Interface mutations in an antibody Fv against the cyclin-dependent kinases regulatory subunit

The starting design is an antibody Fv that sits across the strands and adjoining loops of the cyclin-dependent kinases regulatory subunit from Sauria, with VH supplying most of the interface. All structures and binding effects described here are computed, and none is measured.

Target sequence: MAHKQIYYSDKYDDEEFEYRHVMLPKDIAKLVPKTHLMSESEWRNLGVQQSQGWVHYMIHEPEPHILLFRRPLPKKPEK

Starting design: VH: QVQLVQSGAEVKKPGASVKVSCKAFGYTSSIYFIHWVRQAPGQGLEWVGYILFLEGVKNYAQKFQGRVTMTRDTSISTAYMELSRLRSDDTAVYYCARNGEYDTPLYIWGQGTMVTVSS VL: DIQMTQSPSSVSASVGDRVTIACRASESVGNKLNWYQQRPGKAPQLLIYAASTLQSGVPSRFSGSGSGTDFTLTINSLQPEDFATYYCQQDRGLKGTFGGGTKLEIK

Here is the predicted structure of the unmutated complex.
Amino acid sequence: MAHKQIYYSDKYDDEEFEYRHVMLPKDIAKLVPKTHLMSESEWRNLGVQQSQGWVHYMIHEPEPHILLFRRPLPKKPEK
Amino acid sequence: QVQLVQSGAEVKKPGASVKVSCKAFGYTSSIYFIHWVRQAPGQGLEWVGYILFLEGVKNYAQKFQGRVTMTRDTSISTAYMELSRLRSDDTAVYYCARNGEYDTPLYIWGQGTMVTVSS
Amino acid sequence: DIQMTQSPSSVSASVGDRVTIACRASESVGNKLNWYQQRPGKAPQLLIYAASTLQSGVPSRFSGSGSGTDFTLTINSLQPEDFATYYCQQDRGLKGTFGGGTKLEIK
Repeated sequence: MAHKQIYYSDKYDDEEFEYRHVMLPKDIAKLVPKTHLMSESEWRNLGVQQSQGWVHYMIHEPEPHILLFRRPLPKKPEK
Repeated sequence: QVQLVQSGAEVKKPGASVKVSCKAFGYTSSIYFIHWVRQAPGQGLEWVGYILFLEGVKNYAQKFQGRVTMTRDTSISTAYMELSRLRSDDTAVYYCARNGEYDTPLYIWGQGTMVTVSS
Repeated sequence: DIQMTQSPSSVSASVGDRVTIACRASESVGNKLNWYQQRPGKAPQLLIYAASTLQSGVPSRFSGSGSGTDFTLTINSLQPEDFATYYCQQDRGLKGTFGGGTKLEIK
């Protein structure tokens, strides 16, 4: 029973970034470039809907339907 | 079916380090969290931290920050937890556990690894 | 870190009884509250996640309720296999901390 829609993970973080992964249906996954990280317009054209600032930062070649995103954590004013 | 198999029991002296392994079998995706949870004899469960298996993103409970290191080797589907500067109160069963696909939290648990720190 | 307080620490009950177990978080966790069952010598098993959603294969006599800081696990009509230790866990931001556990013993 494969999902027919895009799955968005909860966010998780380390000390520098917040992260999210997105899982694409098989038919959309076929359209993912194998040779470069996608720009914002490219992954939005695939139907991925998320706020600004997310960067497609890593390709997991054996599972191209999994898109790996991160963005910098909001910084607090330094003391 | 999906299961997690951990390395065998360890006996250590105070001040030493221990590295426990957790190998995953029978899964459909490499995108998952491996959490480490420990349980001292007769005590409750204590969360140690997680590592996101594919990406290596890790997060530790504050109590263990500076003493624990979580790593993984994606080529053999194995996660590791190393705890350094062991003390007698680190004696516990150490479990690895992973989330299910999508929204299910920790539903797959390893069998546990007993770590005994004898003074 | 978020502190989880679980009560009671133990309860004695008979087969067929209804038991409730409470869990309180030191700050709001929304619905990010899970319940686990642990039999002696075994790893924990997930019962309920997102405060009230039963894990696949869990009998309907188990139910969870609550949100924010106060949560309850209810077991209706206890069965012999239900005598075990139960833990709540918050996982807001995936940094899960556990309650102290409730041991459910046969009367």

Binder residues are labelled VH or VL, and each chain is numbered sequentially. In CDR-H1, VH Ser29 and Ser30 hydrogen-bond to target Glu63, and VH Ile31 lies against target His21, Met23 and Ile66. VH Phe33, Leu52, Glu55 and Val57 gather with VL Leu94 around target Tyr12. CDR-H3 meets target Tyr7, while VL Lys32 pairs with target Asp10. Each variant is made from and compared with the baseline, the best design up to that point.

(1) VH V57E, in CDR-H2, is predicted to diminish binding sharply. Valine rests against the rings of target Tyr12 and Tyr19, whereas the variant cannot be placed reliably on the target. Glutamate probably suits this aromatic patch poorly, since it puts a charge where a compact nonpolar group fits. Valine stays.

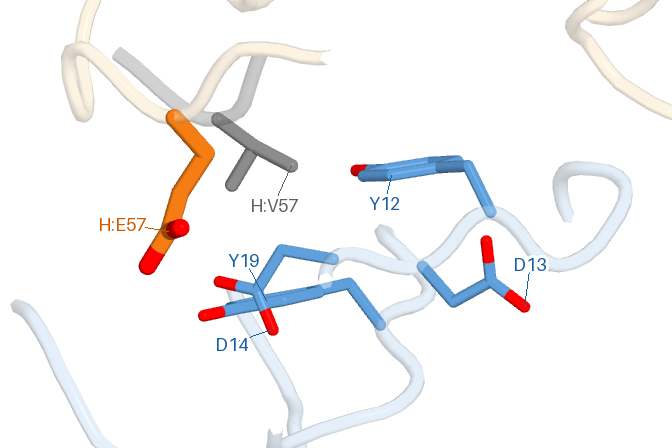
VH V57E overlaid on the baseline pose, with the old side chain gray, the new one orange, and target Tyr12, Asp13, Asp14 and Tyr19 blue. Here and below, any dashes link polar atoms that lie close in one sampled model; the text goes by what most predictions agree on, which may be fewer bonds.

(2) VH Y102L, in CDR-H3, is predicted to be harmless but no help. Leucine retains the packing against target Tyr7 and Met23, while the contact with target His3 and the backbone hydrogen bond to target Tyr7 disappear. VH Glu55 also loses its hydrogen bond to target Tyr57. An aliphatic side chain appears to be an adequate substitute, and the baseline is unchanged.

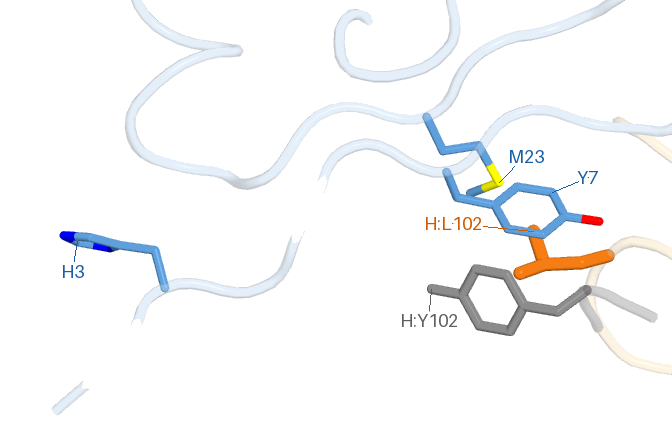
VH Y102L beside target His3, Tyr7 and Met23.

(3) With VL K32I, in CDR-L1, the Fv is predicted to bind worse. Lysine forms a salt bridge with target Asp10, which isoleucine cannot do, and the variant has no dependable pose. A branched hydrocarbon is plausibly a poor neighbor for this acidic loop, and the mutation is dropped.

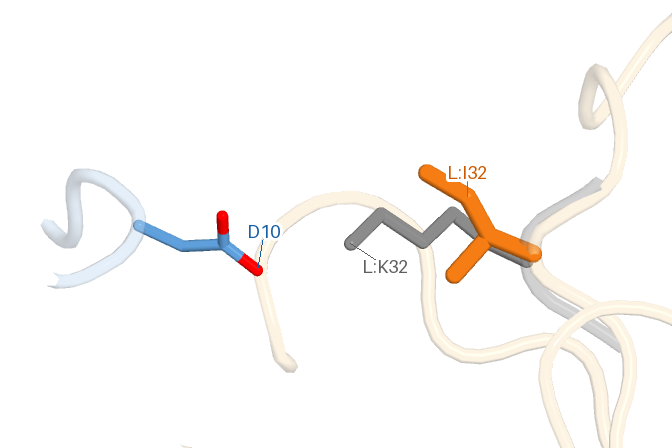
VL K32I overlaid on the baseline pose near target Asp10.

(4) VH S30D, in CDR-H1, leaves predicted binding about the same. Serine hydrogen-bonds to target His60 and Glu63. Aspartate keeps the bond to the histidine, packs against it and preserves the backbone bond to the glutamate, but its side chain now brings a like charge close to that glutamate. Gain and cost may cancel, and serine remains.

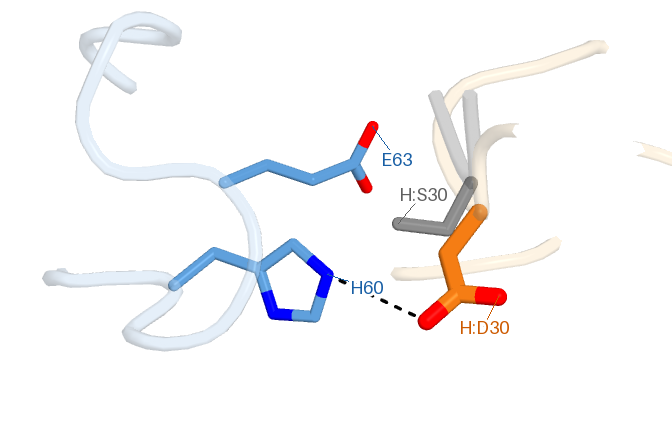
VH S30D with target His60 and Glu63.

(5) The VH S30T variant is less likely to bind, by the model. Threonine retains a hydroxyl, but there is no trustworthy pose to show whether the bonds to target His60 and Glu63 survive. Its branching methyl group may disturb the geometry that serine allows.

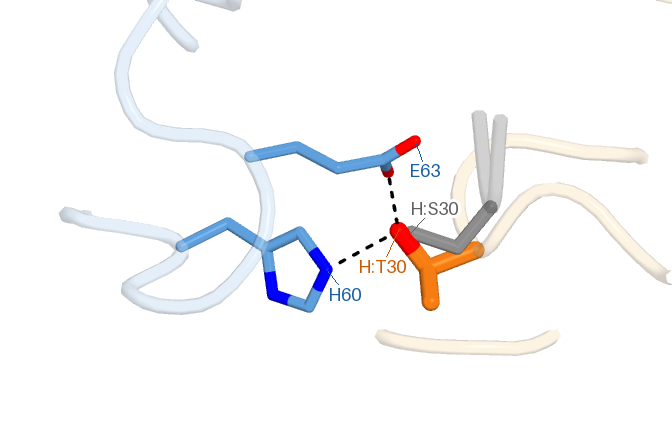
VH S30T near target His60 and Glu63.

(6) VH S30Y is predicted to be harmful. The placement of this variant is uncertain, so its contacts are unknown. Tyrosine holds its hydroxyl at the far end of a bulky ring, probably too far out to reproduce serine's bonds to target His60 and Glu63.

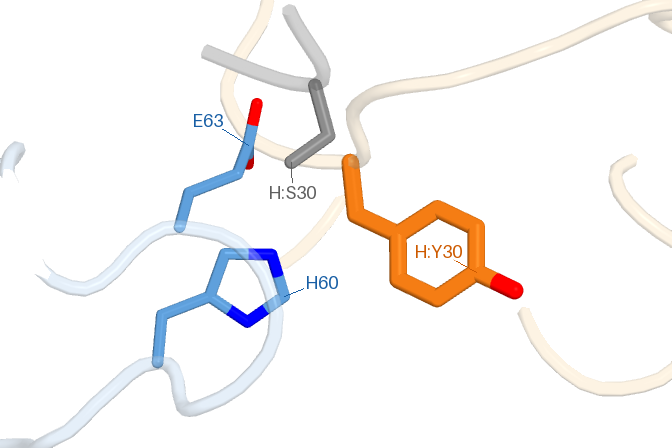
VH S30Y alongside target His60 and Glu63.

(7) VH T28N, also in CDR-H1, is predicted to be neutral. Threonine only grazes target Glu63, and asparagine makes no persistent contact with the target. The position seems peripheral to the interface, and the mutation is not carried forward.

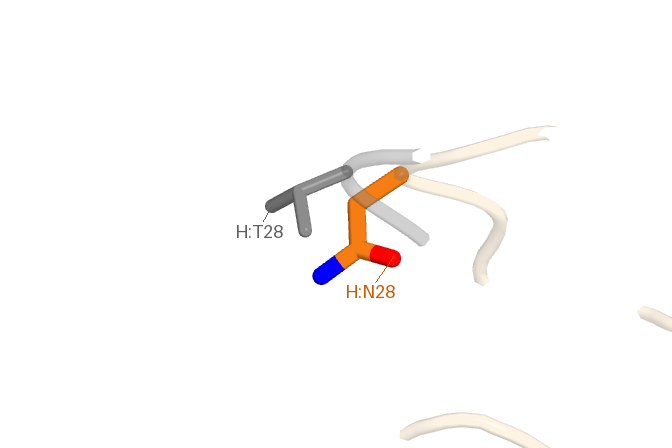
VH T28N, with no target residue close enough to be drawn.

(8) VH S30K is predicted to diminish binding. Lysine could in principle pair with target Glu63, but the model finds no convincing arrangement to replace serine's hydrogen bonds. Taken with the other mutations here, this suggests that a short polar side chain without branching at the beta carbon matters more than complementary charge.

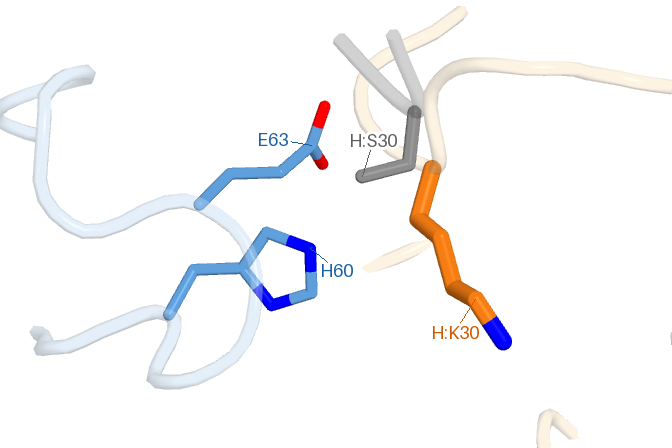
VH S30K beside target His60 and Glu63.

(9) An Fv carrying VH V57Y is predicted to bind far worse. Valine's fit against target Tyr12 and Tyr19 gives way to a complex that cannot be modelled with confidence. Because glutamate and tyrosine both fare badly, the site probably calls for a small nonpolar residue. The starting design is still the baseline.

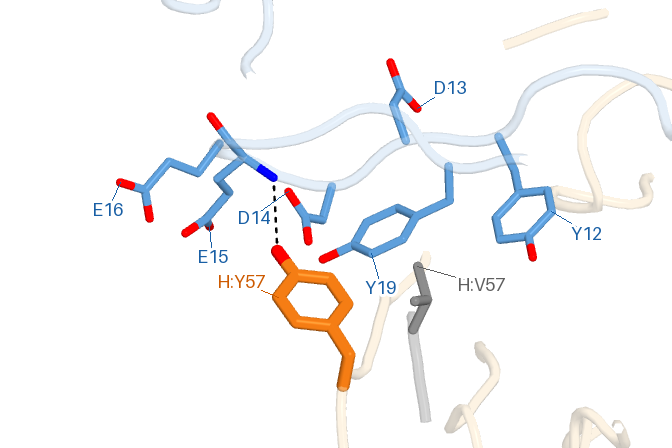
VH V57Y among target Tyr12, Asp13, Asp14, Glu15, Glu16 and Tyr19.

(10) VH Y102F is predicted to boost binding. Like leucine, phenylalanine keeps the packing against target Tyr7 and Met23 and gives up the backbone bond and the contact with target His3. Elsewhere, VH Ser30 and Leu54 reach target Pro62, and VH Glu55 switches its hydrogen bond from target Tyr57 to His60. A ring without a hydroxyl may cover this patch better than either tyrosine or leucine, although the shifts elsewhere could contribute. This variant becomes the baseline.

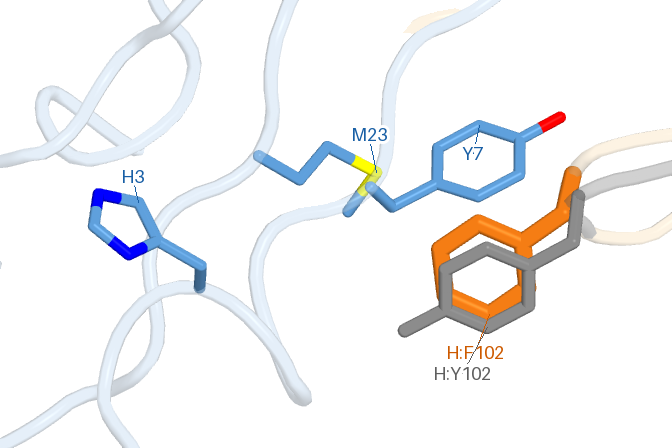
VH Y102F with target His3, Tyr7 and Met23.

(11) VH E55T, in CDR-H2, makes the Fv much more likely to bind, by the model. Threonine lies against target Met58 and Leu68 as glutamate does, but lacks the hydrogen bond to target His60. VH Ile31 gains contact with target Met23 and VH Leu54 with target Leu68, while the contacts with target Pro62 lapse. A likely explanation is that shielding a carboxylate from water on this hydrophobic surface costs more than its hydrogen bond repays. The mutation joins VH Y102F in the baseline.

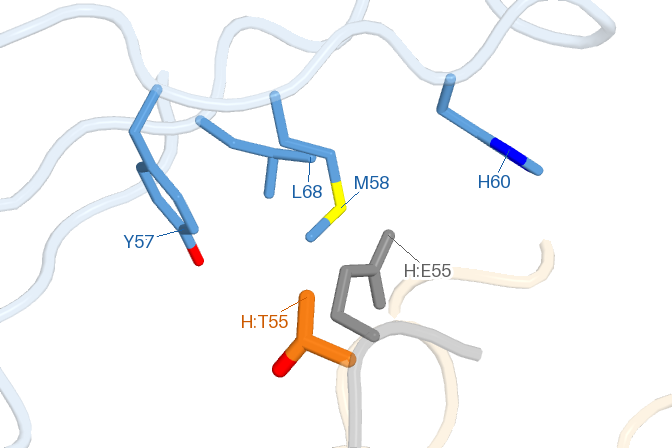
VH E55T near target Tyr57, Met58, His60 and Leu68.

(12) VH I31L, in CDR-H1, is predicted to be harmful. Leucine still touches target His21 and Ile66 but no longer reaches Met23. VH Ser30 also loses its side-chain and backbone bonds to target Glu63, and VH Thr55 leaves target Leu68. A new bond from VH Asp103 to the backbone of target Asp10 apparently does not compensate. Isoleucine's shape may help seat the whole loop, and it is retained.

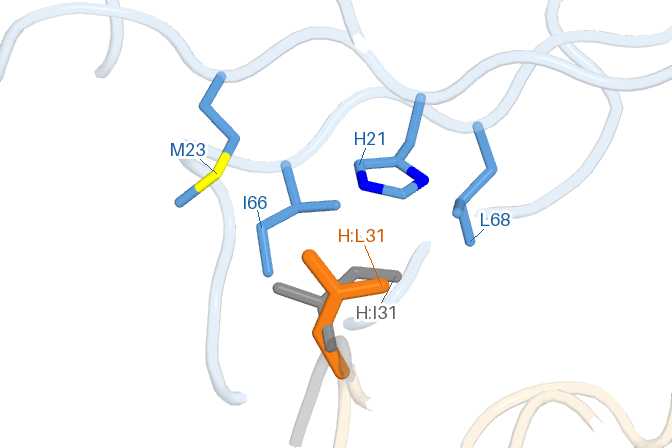
VH I31L with target His21, Met23, Ile66 and Leu68.

(13) With VH Y50W, in CDR-H2, the Fv is predicted to bind about as well as the baseline. Tyrosine only brushes target Tyr12 and Asp13, whereas the larger tryptophan packs against that tyrosine. The contacts do not explain why this brings no benefit, and the mutation is not kept.

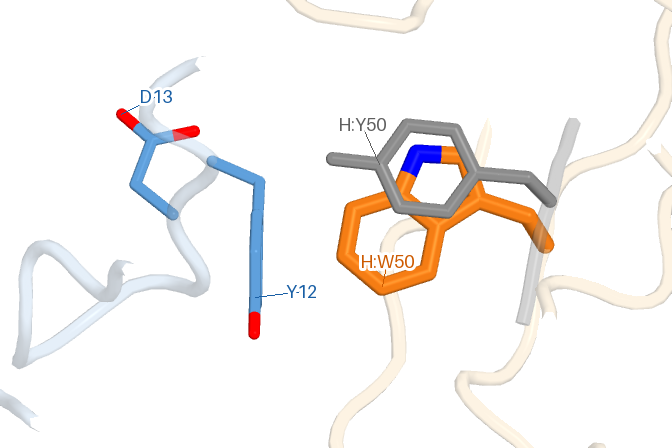
VH Y50W beside target Tyr12 and Asp13.

(14) VH L54F, in CDR-H2, is predicted to diminish binding greatly. Leucine sits against target His60 and Leu68, and phenylalanine extends that contact to target Met58 and Pro62. However, VH Ser29 loses its hydrogen bond to target Glu63, and VH Ser30 loses its side-chain bonds to target His60 and Glu63. The ring seems to win its extra packing at the expense of the neighboring polar network. Leucine stays.

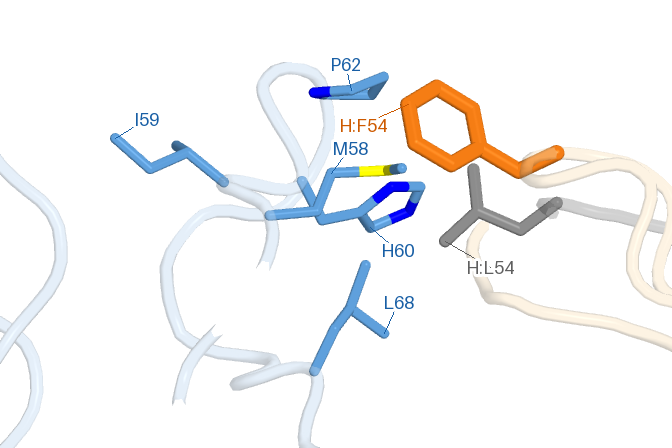
VH L54F among target Met58, Ile59, His60, Pro62 and Leu68.

(15) VL L94F, in CDR-L3, is predicted to be helpful. Both side chains lie against target Asp10 and Tyr12, but the flat ring may match the tyrosine better. VL Gly93 gains a backbone hydrogen bond to target Asp10, and new packing appears between VH Ser30 and target His60 and between VH Asp103 and target Tyr7. The salt bridge from VL Lys32 to target Asp10 is lost, as is the bond from VH Asn59 to the side chain of target Asp13, so neither appears essential. The baseline takes on this mutation.

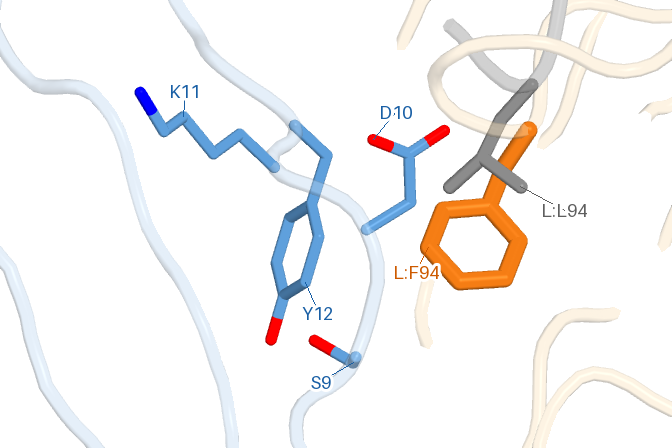
VL L94F with target Ser9, Asp10, Lys11 and Tyr12.

(16) VL R92D, in CDR-L3, has little predicted effect on binding. Arginine makes only glancing contact with target Asp10, and aspartate has no lasting target partner. Target Asp10 regains its salt bridge with VL Lys32 and loses its bond to the VL Gly93 backbone, perhaps an even exchange. The baseline stands.

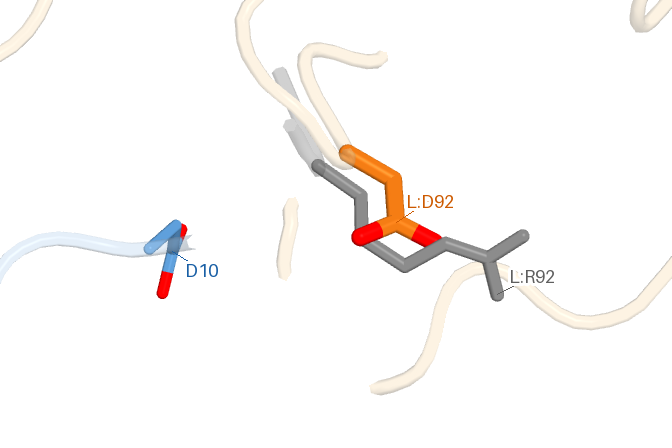
VL R92D near target Asp10.

(17) The VL R92Y variant is about as likely to bind as the baseline, by the model. Tyrosine does not engage the target steadily, and target Asp10 again trades the VL Gly93 bond for the VL Lys32 salt bridge. Basic, acidic and aromatic residues behave alike here, suggesting that this side chain contributes little. Arginine is kept.

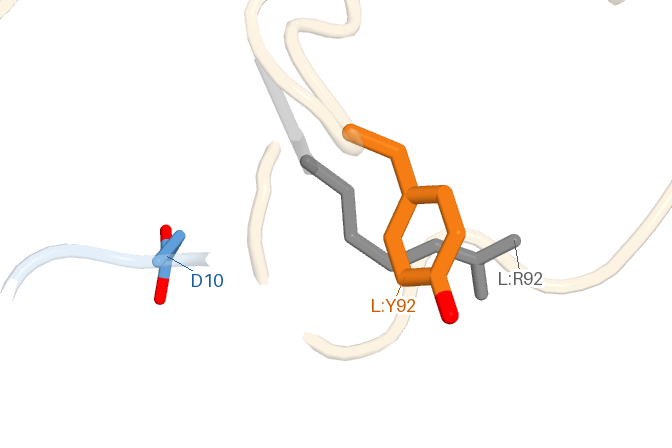
VL R92Y beside target Asp10.

The best design overall combines VH E55T/Y102F with VL L94F. It is predicted to bind far better than the starting design, and its interface is modelled with confidence.

Final design: VH: QVQLVQSGAEVKKPGASVKVSCKAFGYTSSIYFIHWVRQAPGQGLEWVGYILFLTGVKNYAQKFQGRVTMTRDTSISTAYMELSRLRSDDTAVYYCARNGEFDTPLYIWGQGTMVTVSS VL: DIQMTQSPSSVSASVGDRVTIACRASESVGNKLNWYQQRPGKAPQLLIYAASTLQSGVPSRFSGSGSGTDFTLTINSLQPEDFATYYCQQDRGFKGTFGGGTKLEIK

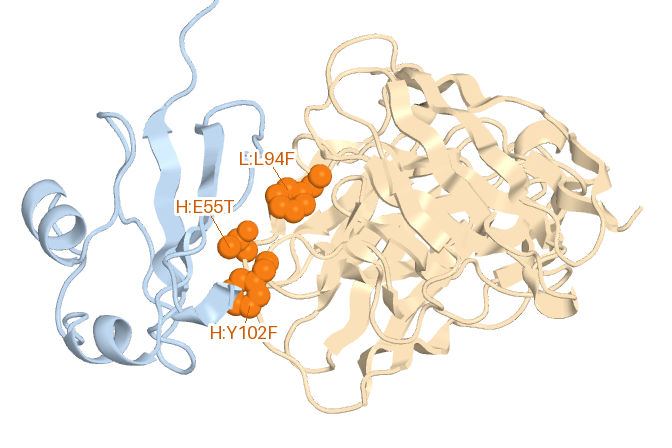
The whole final complex, with the target pale blue, the binder pale orange, and the side chains that differ from the start as orange spheres.

The predictions favor a binder that covers the target's nonpolar surface with side chains of closely matched shape. These include isoleucine at VH 31 against target His21, Met23 and Ile66, leucine at VH 54 against target His60 and Leu68, and compact valine at VH 57 against target Tyr19. At VH 55, small, uncharged threonine is strongly preferred to glutamate. Phenylalanine is favored at VH 102, facing target Tyr7 and Met23, and at VL 94, where it joins VH Phe33 and Leu52 around target Tyr12.

On the target's acidic loops, the predictions favor polar partners. Serines at VH 29 and 30 hold target Glu63, with aspartate tolerated at VH 30, and lysine is preferred to isoleucine at VL 32. The best design also pairs VL Lys95 with target Asp13, although no variant tests that contact. The mutations tried at VH 28, VH 50 and VL 92 make little difference. The changes to avoid, by the model, are added bulk at VH 54 or 57, glutamate at VH 55 or 57, leucine at VH 31, and long, bulky or beta-branched residues at VH 30.